Substitutions in a minibinder against human C11orf68

The starting design was an 85-residue helical minibinder that laid its second and third helices against the human UPF0696 protein C11orf68. Every structure and binding outcome described here was computed by a predictive model, and none was measured.

Target sequence: EDGFTAEHLAAEAMAADMDPWLVFDARTTPATELDAWLAKYPPSQVTRYGDPGSPNSEPVGWIAVYGQGYSPNSGDVQGLQAAWEALQTSGRPITPGTLRQLAITHHVLSGKWLMHLAPGFKLDHAWAGIARAVVEGQLQVAKVSPRAKEGGRQVICVYTDDFTDRLGVLEADSAIRAAGIKCLLTYKPDVYTYLGIYRANRWHLCPTLYESRFQLGGSARGSRVLDRANNVELT

Starting binder sequence: SPEEIREEIEELLEKAEELLEEAEKLFKEGVDPRKARELLMEVFKLLWEAFRLAEKLGNRELLERAWELIRRAWQLLLKLRELLK

Structure prediction before any mutation:
């Protein structure tokens, strides 16, 4: 823990957005090419900066799969930032409801389910399952971090287009579980990411909106989902 | 000692502010946005260390100063992301 914070890791992740991405885009690439692409670029072997012996010779920020129906919509991020700056200097309280309203007002509604896995077969297998779900239309877009020089866990992000649409978020969780994913999932709205609000923040906000835990044999959905903001089990 | 920790925090904040100002200048001029990004990564390292030490010391003034620089650095990082993405 002691040389890194969640905030430092988040800044490095945002910096990765600015480097080249390796993308399989189902809107322009036949689905029959997916398996070859996955074999060429397993996330446990694609390196952040193009290490010798890796499949990439150049830096890679993210490895991503875009589904057939993916339509980029970042919303009014510039307006969101301006409103956030004004709010911070206004002296008014900042609460989870404040952030939800800012996101709605500026149409910054996307969010993502996150899973953290060590490099290796488990990560590559999980990614392959997610990528297939995206290409087949059960999920819309996902990305995975490349292997870092020091090692450590990598992250798979599975996006949804509206964190306020609880049913849509839960449907994405179900699709992830149907792909065979059994690890802990956490859901974070992008509004928190764009405003630089992480676990250690001065307003004591909780950027993790939902947690999903795999549940063997007991549920049609295959998971138990907890609403972290209200401390309520949804399933 | 508390005095040595305070001096270390102040040195970290001064260095971070210098690098942040350089990154802001590079961004505004549009000359080398990847260099501005590199500077920002160093700024975050310095600022989070300063914040951690100020928190341990319980010094409100230094915590507020660190937080203000963190906010500025984050806003520039997001602007760079929009530019380079």
């Amino acid at each position: 823990e002691d040389g890194f914070t969640a905030e430092h890791l988040a800044a490095e992740a945002m910096a990765a957005d600015m480097d080249p991405w390796l993308v399989f885009d189902a809107r322009t690439t036949p689905a029959t090419e997916l398996d070859a692409w996955l074999a060429k670029y397993p996330p446990s072997q694609v390196t952040r900066y193009g290490d010798p012996g890796s499949p990439n010779s150049e830096p890679v920020g993210w490895i991503a799969v875009y589904g057939q129906g993916y339509s980029p919509n970042s919303g009014d991020v510039q307006g969101l930032q301006a409103a956030w700056e004004a709010l911070q200097t206004s002296g008014r309280p900042i609460t989870p409801g404040t952030l939800r309203q800012l996101a709605i007002t500026h149409h910054v509604l996307s969010g993502k389910w996150l899973m953290h896995l060590a490099p290796g077969f488990k990560l590559d297998h999980a990614w392959a399952g997610i990528a297939r779900a995206v290409v087949e239309g059960q999920l819309q877009v996902a990305k995975v971090s490349p292997r870092a020089k020091e090692g450590g866990r990598q992250v798979i992000c599975v996006y949804t287009d509206d964190f306020t649409d609880r049913l849509g978020v839960l449907e994405a969780d179900s699709a992830i579980r149907a792909a065979g994913i059994k690890c802990l999932l956490t859901y974070k709205p992008d509004v928190y990411t764009y405003l630089g609000i992480y676990r250690a923040n001065r307003w004591h906000l909780c950027p993790t909106l939902y947690e999903s835990r795999f549940q063997l044999g007991g549920s049609a959905r295959g998971s138990r989902v907890l609403d972290r903001a209200n401390n309520v089990e949804l399933t | 000692s508390p005095e040595e920790i305070r001096e270390e925090i102040e040195e970290l904040l001064e260095k971070a502010e210098e690098l942040l100002e350089e990154a802001e200048k590079l961004f505004k001029e549009g000359v080398d946005p990847r260099k501005a990004r590199e500077l920002l990564m160093e700024v975050f390292k310095l600022l989070w260390e300063a914040f951690r030490l100020a928190e341990k010391l319980g010094n409100r003034e230094l915590l507020e100063r660190a937080w203000e620089l963190i906010r500025r650095a984050w806003q520039l990082l997001l602007k760079l992301r929009e530019l380079l993405k």

Both binder helices ran along the target helix bearing E7, A11, M14, A15 and M18. From binder helix 2, M41, F44 and W48 packed against it, while R34 and R37 formed salt bridges with target D19. From helix 3, W74 lay among target A10, A11, M14, L195, G196 and Y198. Binder L77, L80 and L84 gathered around target M18, and binder R81 paired with target D17. Earlier in helix 3, W67 rested on target N201 and E64 paired with target R202. This design was the first lead, and each variant was built on the current lead and compared with it.

1. My read on F51L/L80F was a probable loss in predicted affinity. Binder F51 had made no steady contact, whereas L51 reached target F4, as did binder W48. On helix 3, however, F80 only grazed target M18, where leucine had packed, and binder L77 lost target A11 and M18. The rigid ring may have fitted poorly beside the methionine, although the two substitutions were not separated. The starting design remained the current lead.

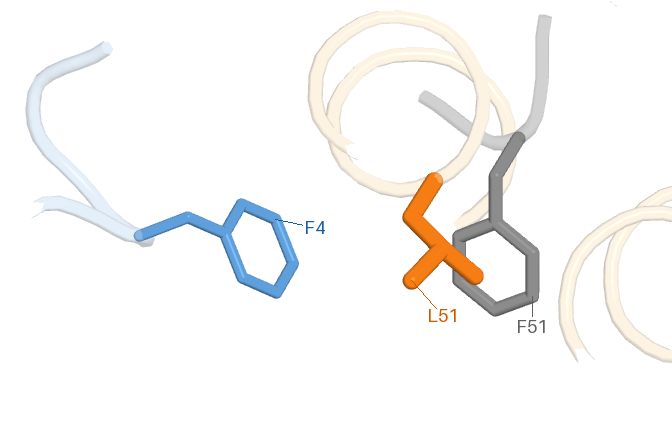
Binder F51L beside target F4, with the old side chain in gray, the new one in orange and the target residue in blue. Throughout, dashed lines are the polar contacts of just the one model drawn; a bond that most other predictions lack is treated as absent in the text.

2. The model said R34Y/M41Y greatly weakened the interface. Binder R34 had paired with target D19, and binder M41 had lain across target A11, E12 and A15. With two tyrosines, the binder could not be placed reliably, so no new contacts could be read. Losing a charge pair or forcing a ring against those alanines could each have contributed. Neither substitution was kept.

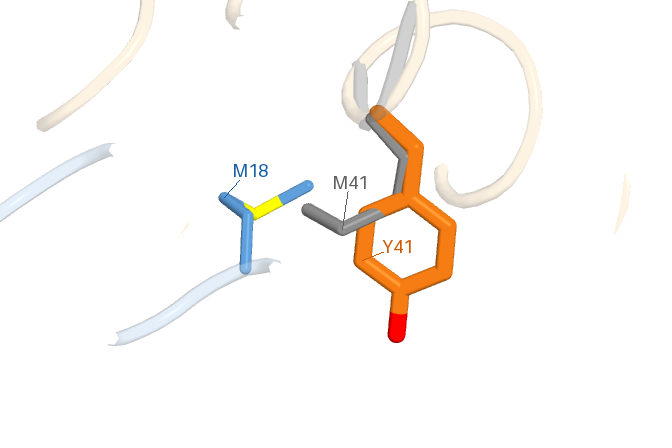
Binder M41Y near target M18, with the old binder laid onto the new pose.

3. In the F51L/R72E variant, predicted recognition of the target was better. Binder L51 and W48 again picked up target F4, and binder Q75 gained packing and a backbone hydrogen bond with target Q81. Binder position 72 had no lasting contact with either charge. A small hydrophobic cluster around target F4 was a plausible source of the gain, which would point to L80F as the liability in variant 1, but an indirect effect of R72E could not be excluded. This variant became the current lead.

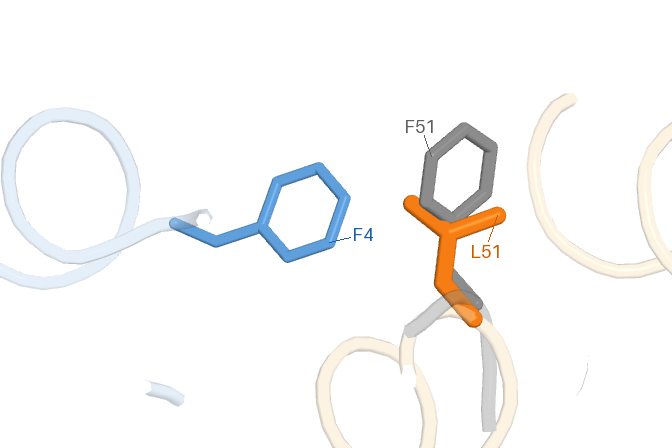
Binder F51L and target F4.

4. Next came E72R/K85W, which hurt predicted binding. Binder position 72 stayed out of contact. At the binder's C terminus, where lysine had held no steady contact, W85 merely brushed target D17 and W21. Binder W74 gained target Y194 but lost A10, among other shifts. The large indole apparently found little to bury itself against, though its effect was not isolated. The current lead was unchanged.

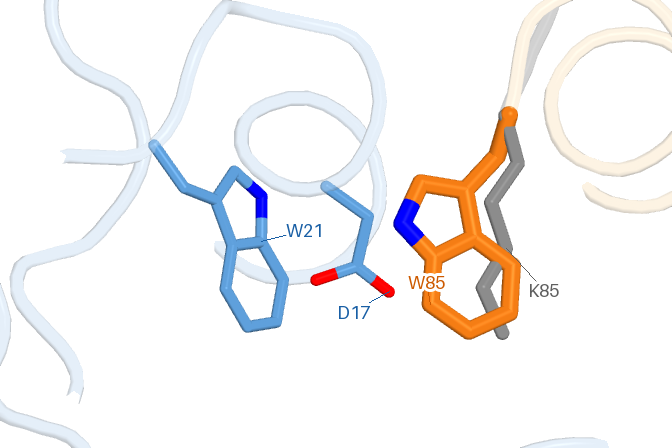
Binder K85W with target D17 and W21.

5. For R34Y/W48Q/L76N, my read was probably no real difference in predicted affinity. Binder Y34 gave up the salt bridge and only skimmed target M18 and D19. Binder Q48 kept target F4 but not E7 or H8, which tryptophan had also covered, and binder position 76 stayed off the interface. The thinner contacts did not explain the level result. It did suggest that the R34 salt bridge was dispensable here and that M41Y had been the greater problem in variant 2. These substitutions were not carried forward.

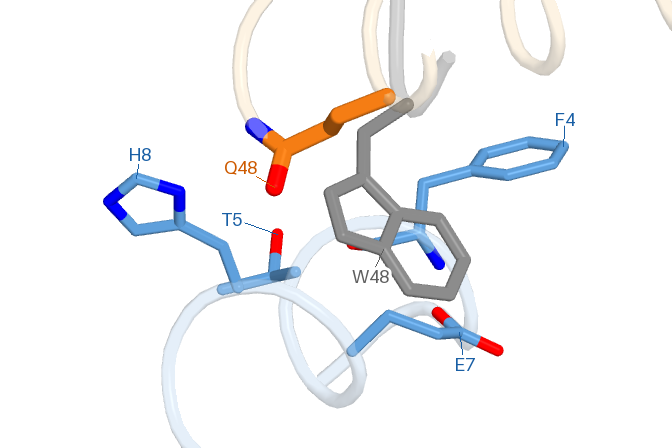
Binder W48Q with target F4, T5, E7 and H8.

6. According to the model, L51V weakened the interface. Binder L51 had packed against target F4, but valine held no steady contact, and binder W48 and E55 lost that ring too. New contacts elsewhere, including binder W48 with target Y198, did not make up for it. Valine is a carbon shorter and less suited to helices, so this single change suggested that leucine's reach mattered. L51 stayed.

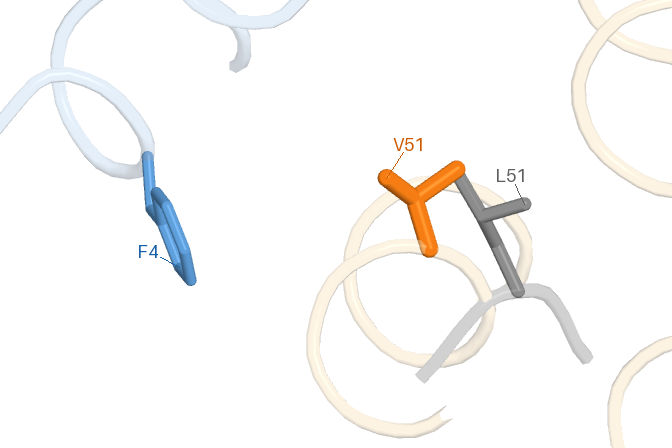
Binder L51V and target F4.

7. In the E64S/E72R variant, modelled recognition of the target was about the same. Binder E64 had paired with target R202 in the starting design, but had no steady partner in the current lead. Serine found none either, nor did either residue at binder position 72. A level outcome was consistent with exchanging polar side chains that were not engaged, and the current lead was retained.

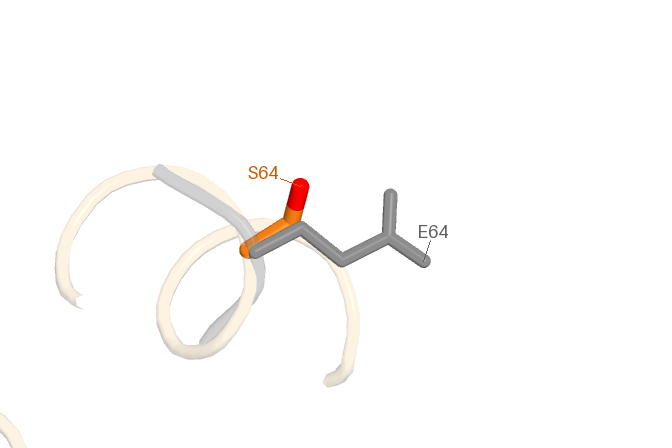
Binder E64S, with no target residue near enough to be drawn.

8. Turning to E72R/L80M, predicted binding hardly changed. Binder M80 packed against target M18 as leucine had, and binder R72 stayed clear of the target. Binder L77 lost target M18, and binder Q75 lost its packing on target Q81, at no evident net cost. A flexible methionine seemed easier to accommodate at position 80 than the earlier phenylalanine, but the variant was not adopted.

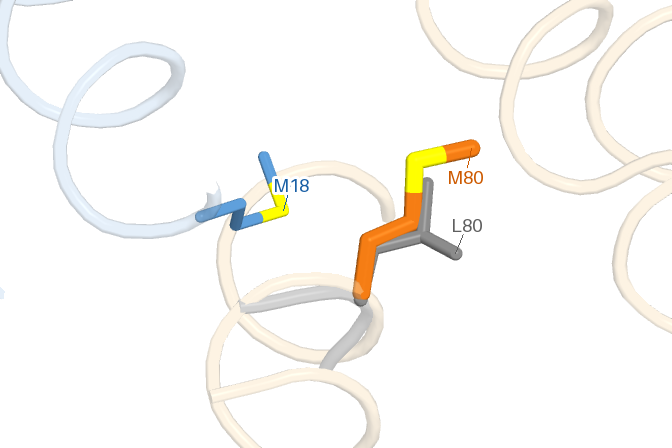
Binder L80M and target M18.

9. I read E7K/E14K/E72R as a probable gain in predicted affinity. None of these binder positions, two on helix 1 and one on helix 3, held a target contact before or after. Binder R34 gained a hydrogen bond to the backbone of target M18, while binder L78 lost target M14, shifts too modest to explain the result. All three substitutions made the binder more positive, so longer-range electrostatics may have played a part. This became the current lead, with position 72 back at its original arginine.

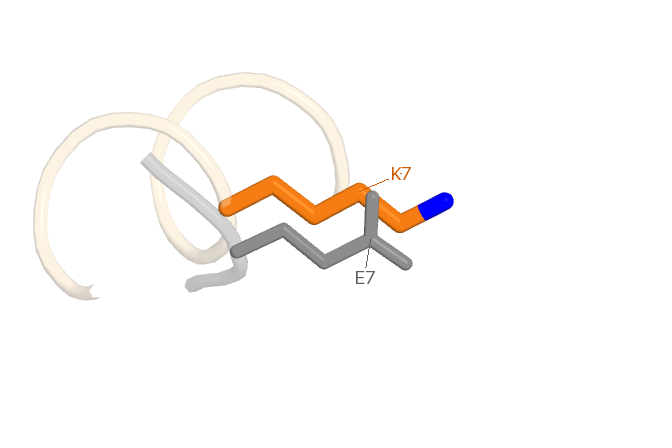
Binder E7K, with no target residue close enough to show.

10. The model said E64D/R71Q/L78V/K79R strengthened the interface. Binder R71 had formed a salt bridge with target E85. Q71 instead hydrogen-bonded to target W84 and the backbone of L195 and packed against target W203, a setting suited to a neutral amide that can both donate and accept hydrogen bonds. Binder D64 kept the salt bridge to target R202 that E64 had by then regained. Binder V78 held target Q81 and Y194 but released V77, and binder position 79 remained at the fringe. Binder W74 also gained a hydrogen bond to the backbone of target T193. No one substitution could be credited from this variant, and all four passed into the current lead.

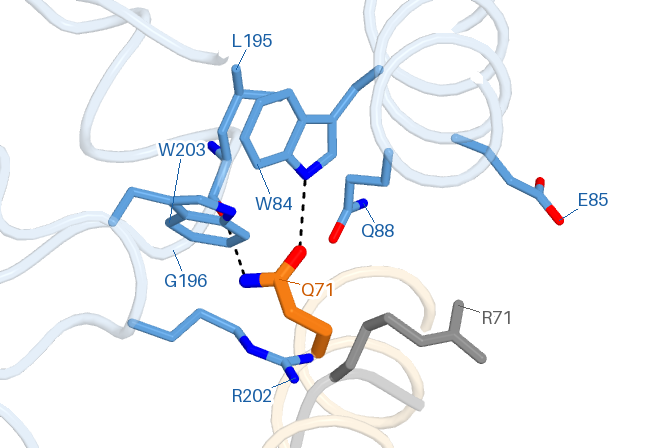
Binder R71Q among target W84, E85, Q88, L195, G196, R202 and W203.

11. In the V78L variant, predicted recognition of the target was poorer. Leucine touched more of the target than valine, adding M14 and V77 to Q81 and Y194. Yet binder Q71 lost its hydrogen bond to target W84 and took up one to Q88, and binder L51 lost target F4. The longer side chain may have nudged the binder away from better contacts elsewhere. This reversion isolated position 78 and supported valine, which was kept.

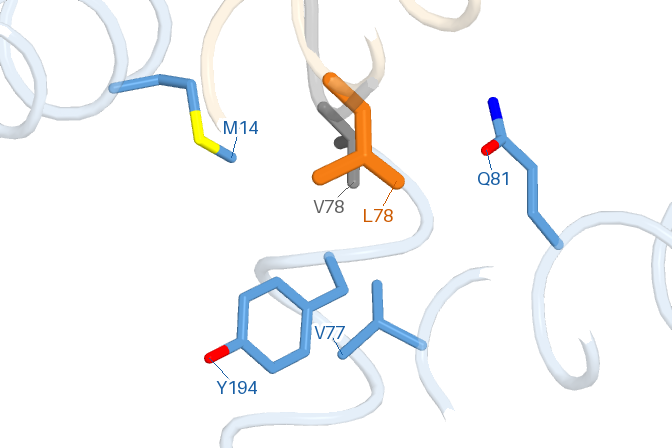
Binder V78L with target M14, V77, Q81 and Y194.

12. As for K45L, it hurt modelled binding. Binder K45 had no steady partner, whereas leucine packed against target H8. Meanwhile binder W48 and L51 both lost target F4, and binder Q71 lost its bond to target W84. The added hydrophobic contact seemed to come at the expense of more useful ones, and the current lead kept its lysine.

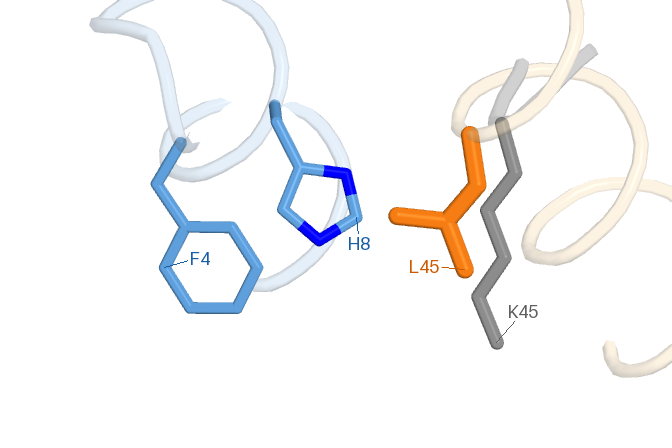
Binder K45L with target F4 and H8.

13. My read on Q71R/Q75M was a probable large loss in predicted affinity. Binder R71 returned to target E85, abandoning the glutamine's contacts with target W84, L195 and W203. Binder M75 retained the backbone hydrogen bond with target Q81 but replaced the other hydrogen bond with packing on target Q81 and L195. Binder D64 and W67 also lost contacts along the target loop from A200 to R202. Loosening this polar region probably outweighed the new packing, though the blame could not be divided. Both substitutions were dropped.

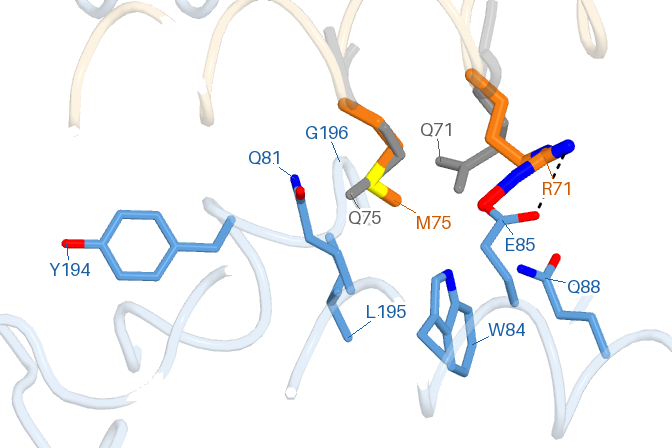
Binder Q71R/Q75M with target Q81, W84, E85, Q88, Y194, L195 and G196.

14. The model indicated that Q71I weakened the interface. Isoleucine packed against target Q88 and W203, but its side chain could not make the hydrogen bonds to target W84 and L195. Binder Q75 also lost a hydrogen bond to target Q81, while binder E68 gained a salt bridge with target R202. This lone substitution suggested that position 71 needed polar bonding as well as packing. Q71 stayed.

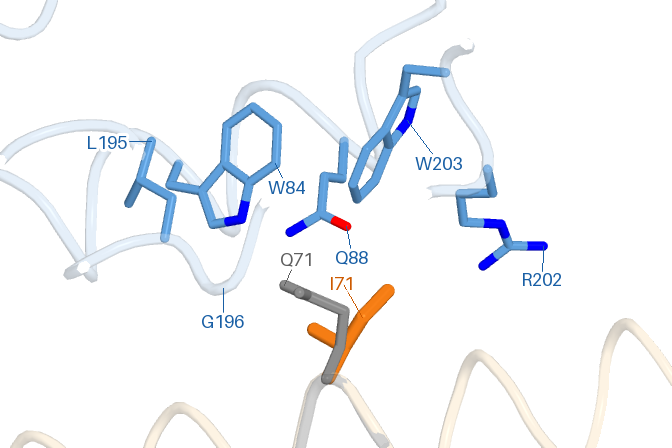
Binder Q71I among target W84, Q88, L195, G196, R202 and W203.

15. In the Q71M/V78L variant, computed recognition of the target was poorer. Binder M71 lost the glutamine's hydrogen bonds and made only glancing contact with target Q88, while binder L78 again spread onto target M14 and V77. Binder D64 lost target R202, and binder W67 lost target A200 and N201. Since V78L had been unfavorable alone, methionine's share was uncertain. The current lead stood.

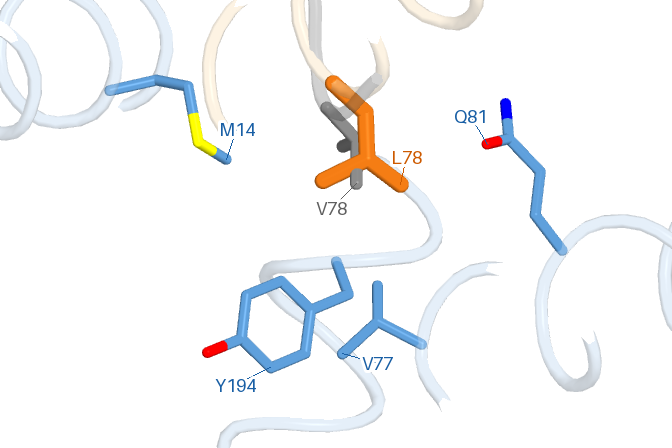
Binder V78L beside target M14, V77, Q81 and Y194.

The best design overall was variant 10, which differed from the start by E7K/E14K/F51L/E64D/R71Q/L78V/K79R. Its predicted binding was far better than that of the starting design, and its interface was modelled with confidence.

Final binder sequence: SPEEIRKEIEELLKKAEELLEEAEKLFKEGVDPRKARELLMEVFKLLWEALRLAEKLGNRELLDRAWELIQRAWQLLVRLRELLK

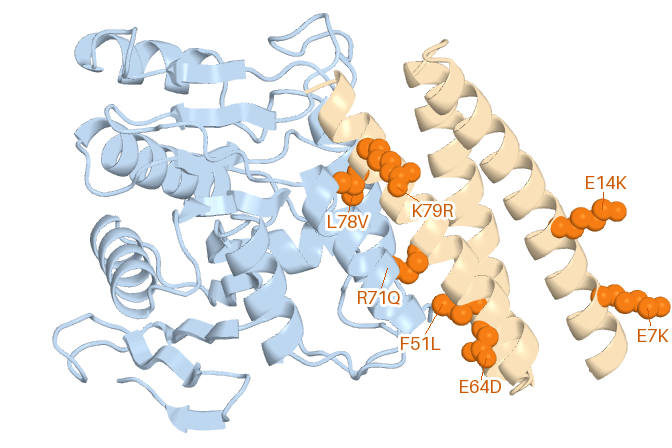
The whole final complex, with the target in pale blue, the binder in pale orange and the side chains that differ from the start as orange spheres.

The predictions favored a binder that covered target A11, M14, A15 and M18 with a hydrophobic face, made of M41, F44, W74, L77, L80 and L84. Beside it, binder R37 and R81 paired with target D19 and D17, respectively. Most of these positions were never varied, so their importance was inferred from contacts. Among those tested, the predictions favored leucine at binder position 51 to reach target F4 alongside binder W48, glutamine at 71 to bond with target W84 and the L195 backbone, and compact valine at 78 against target Q81 and Y194. The best design also held target Q81 with binder Q75, held the loop around target R202 with binder D64 and W67, and carried extra positive charge on helix 1.

The predictions argued against shortening binder L51, enlarging V78, or making K45 or Q71 hydrophobic. Less certainly, because they came with other substitutions, they disfavored aromatic rings at binder positions 41, 80 and 85, arginine at 71 and methionine at 75. Extra packing at one position was repeatedly a poor trade in the model when established contacts elsewhere were lost with it.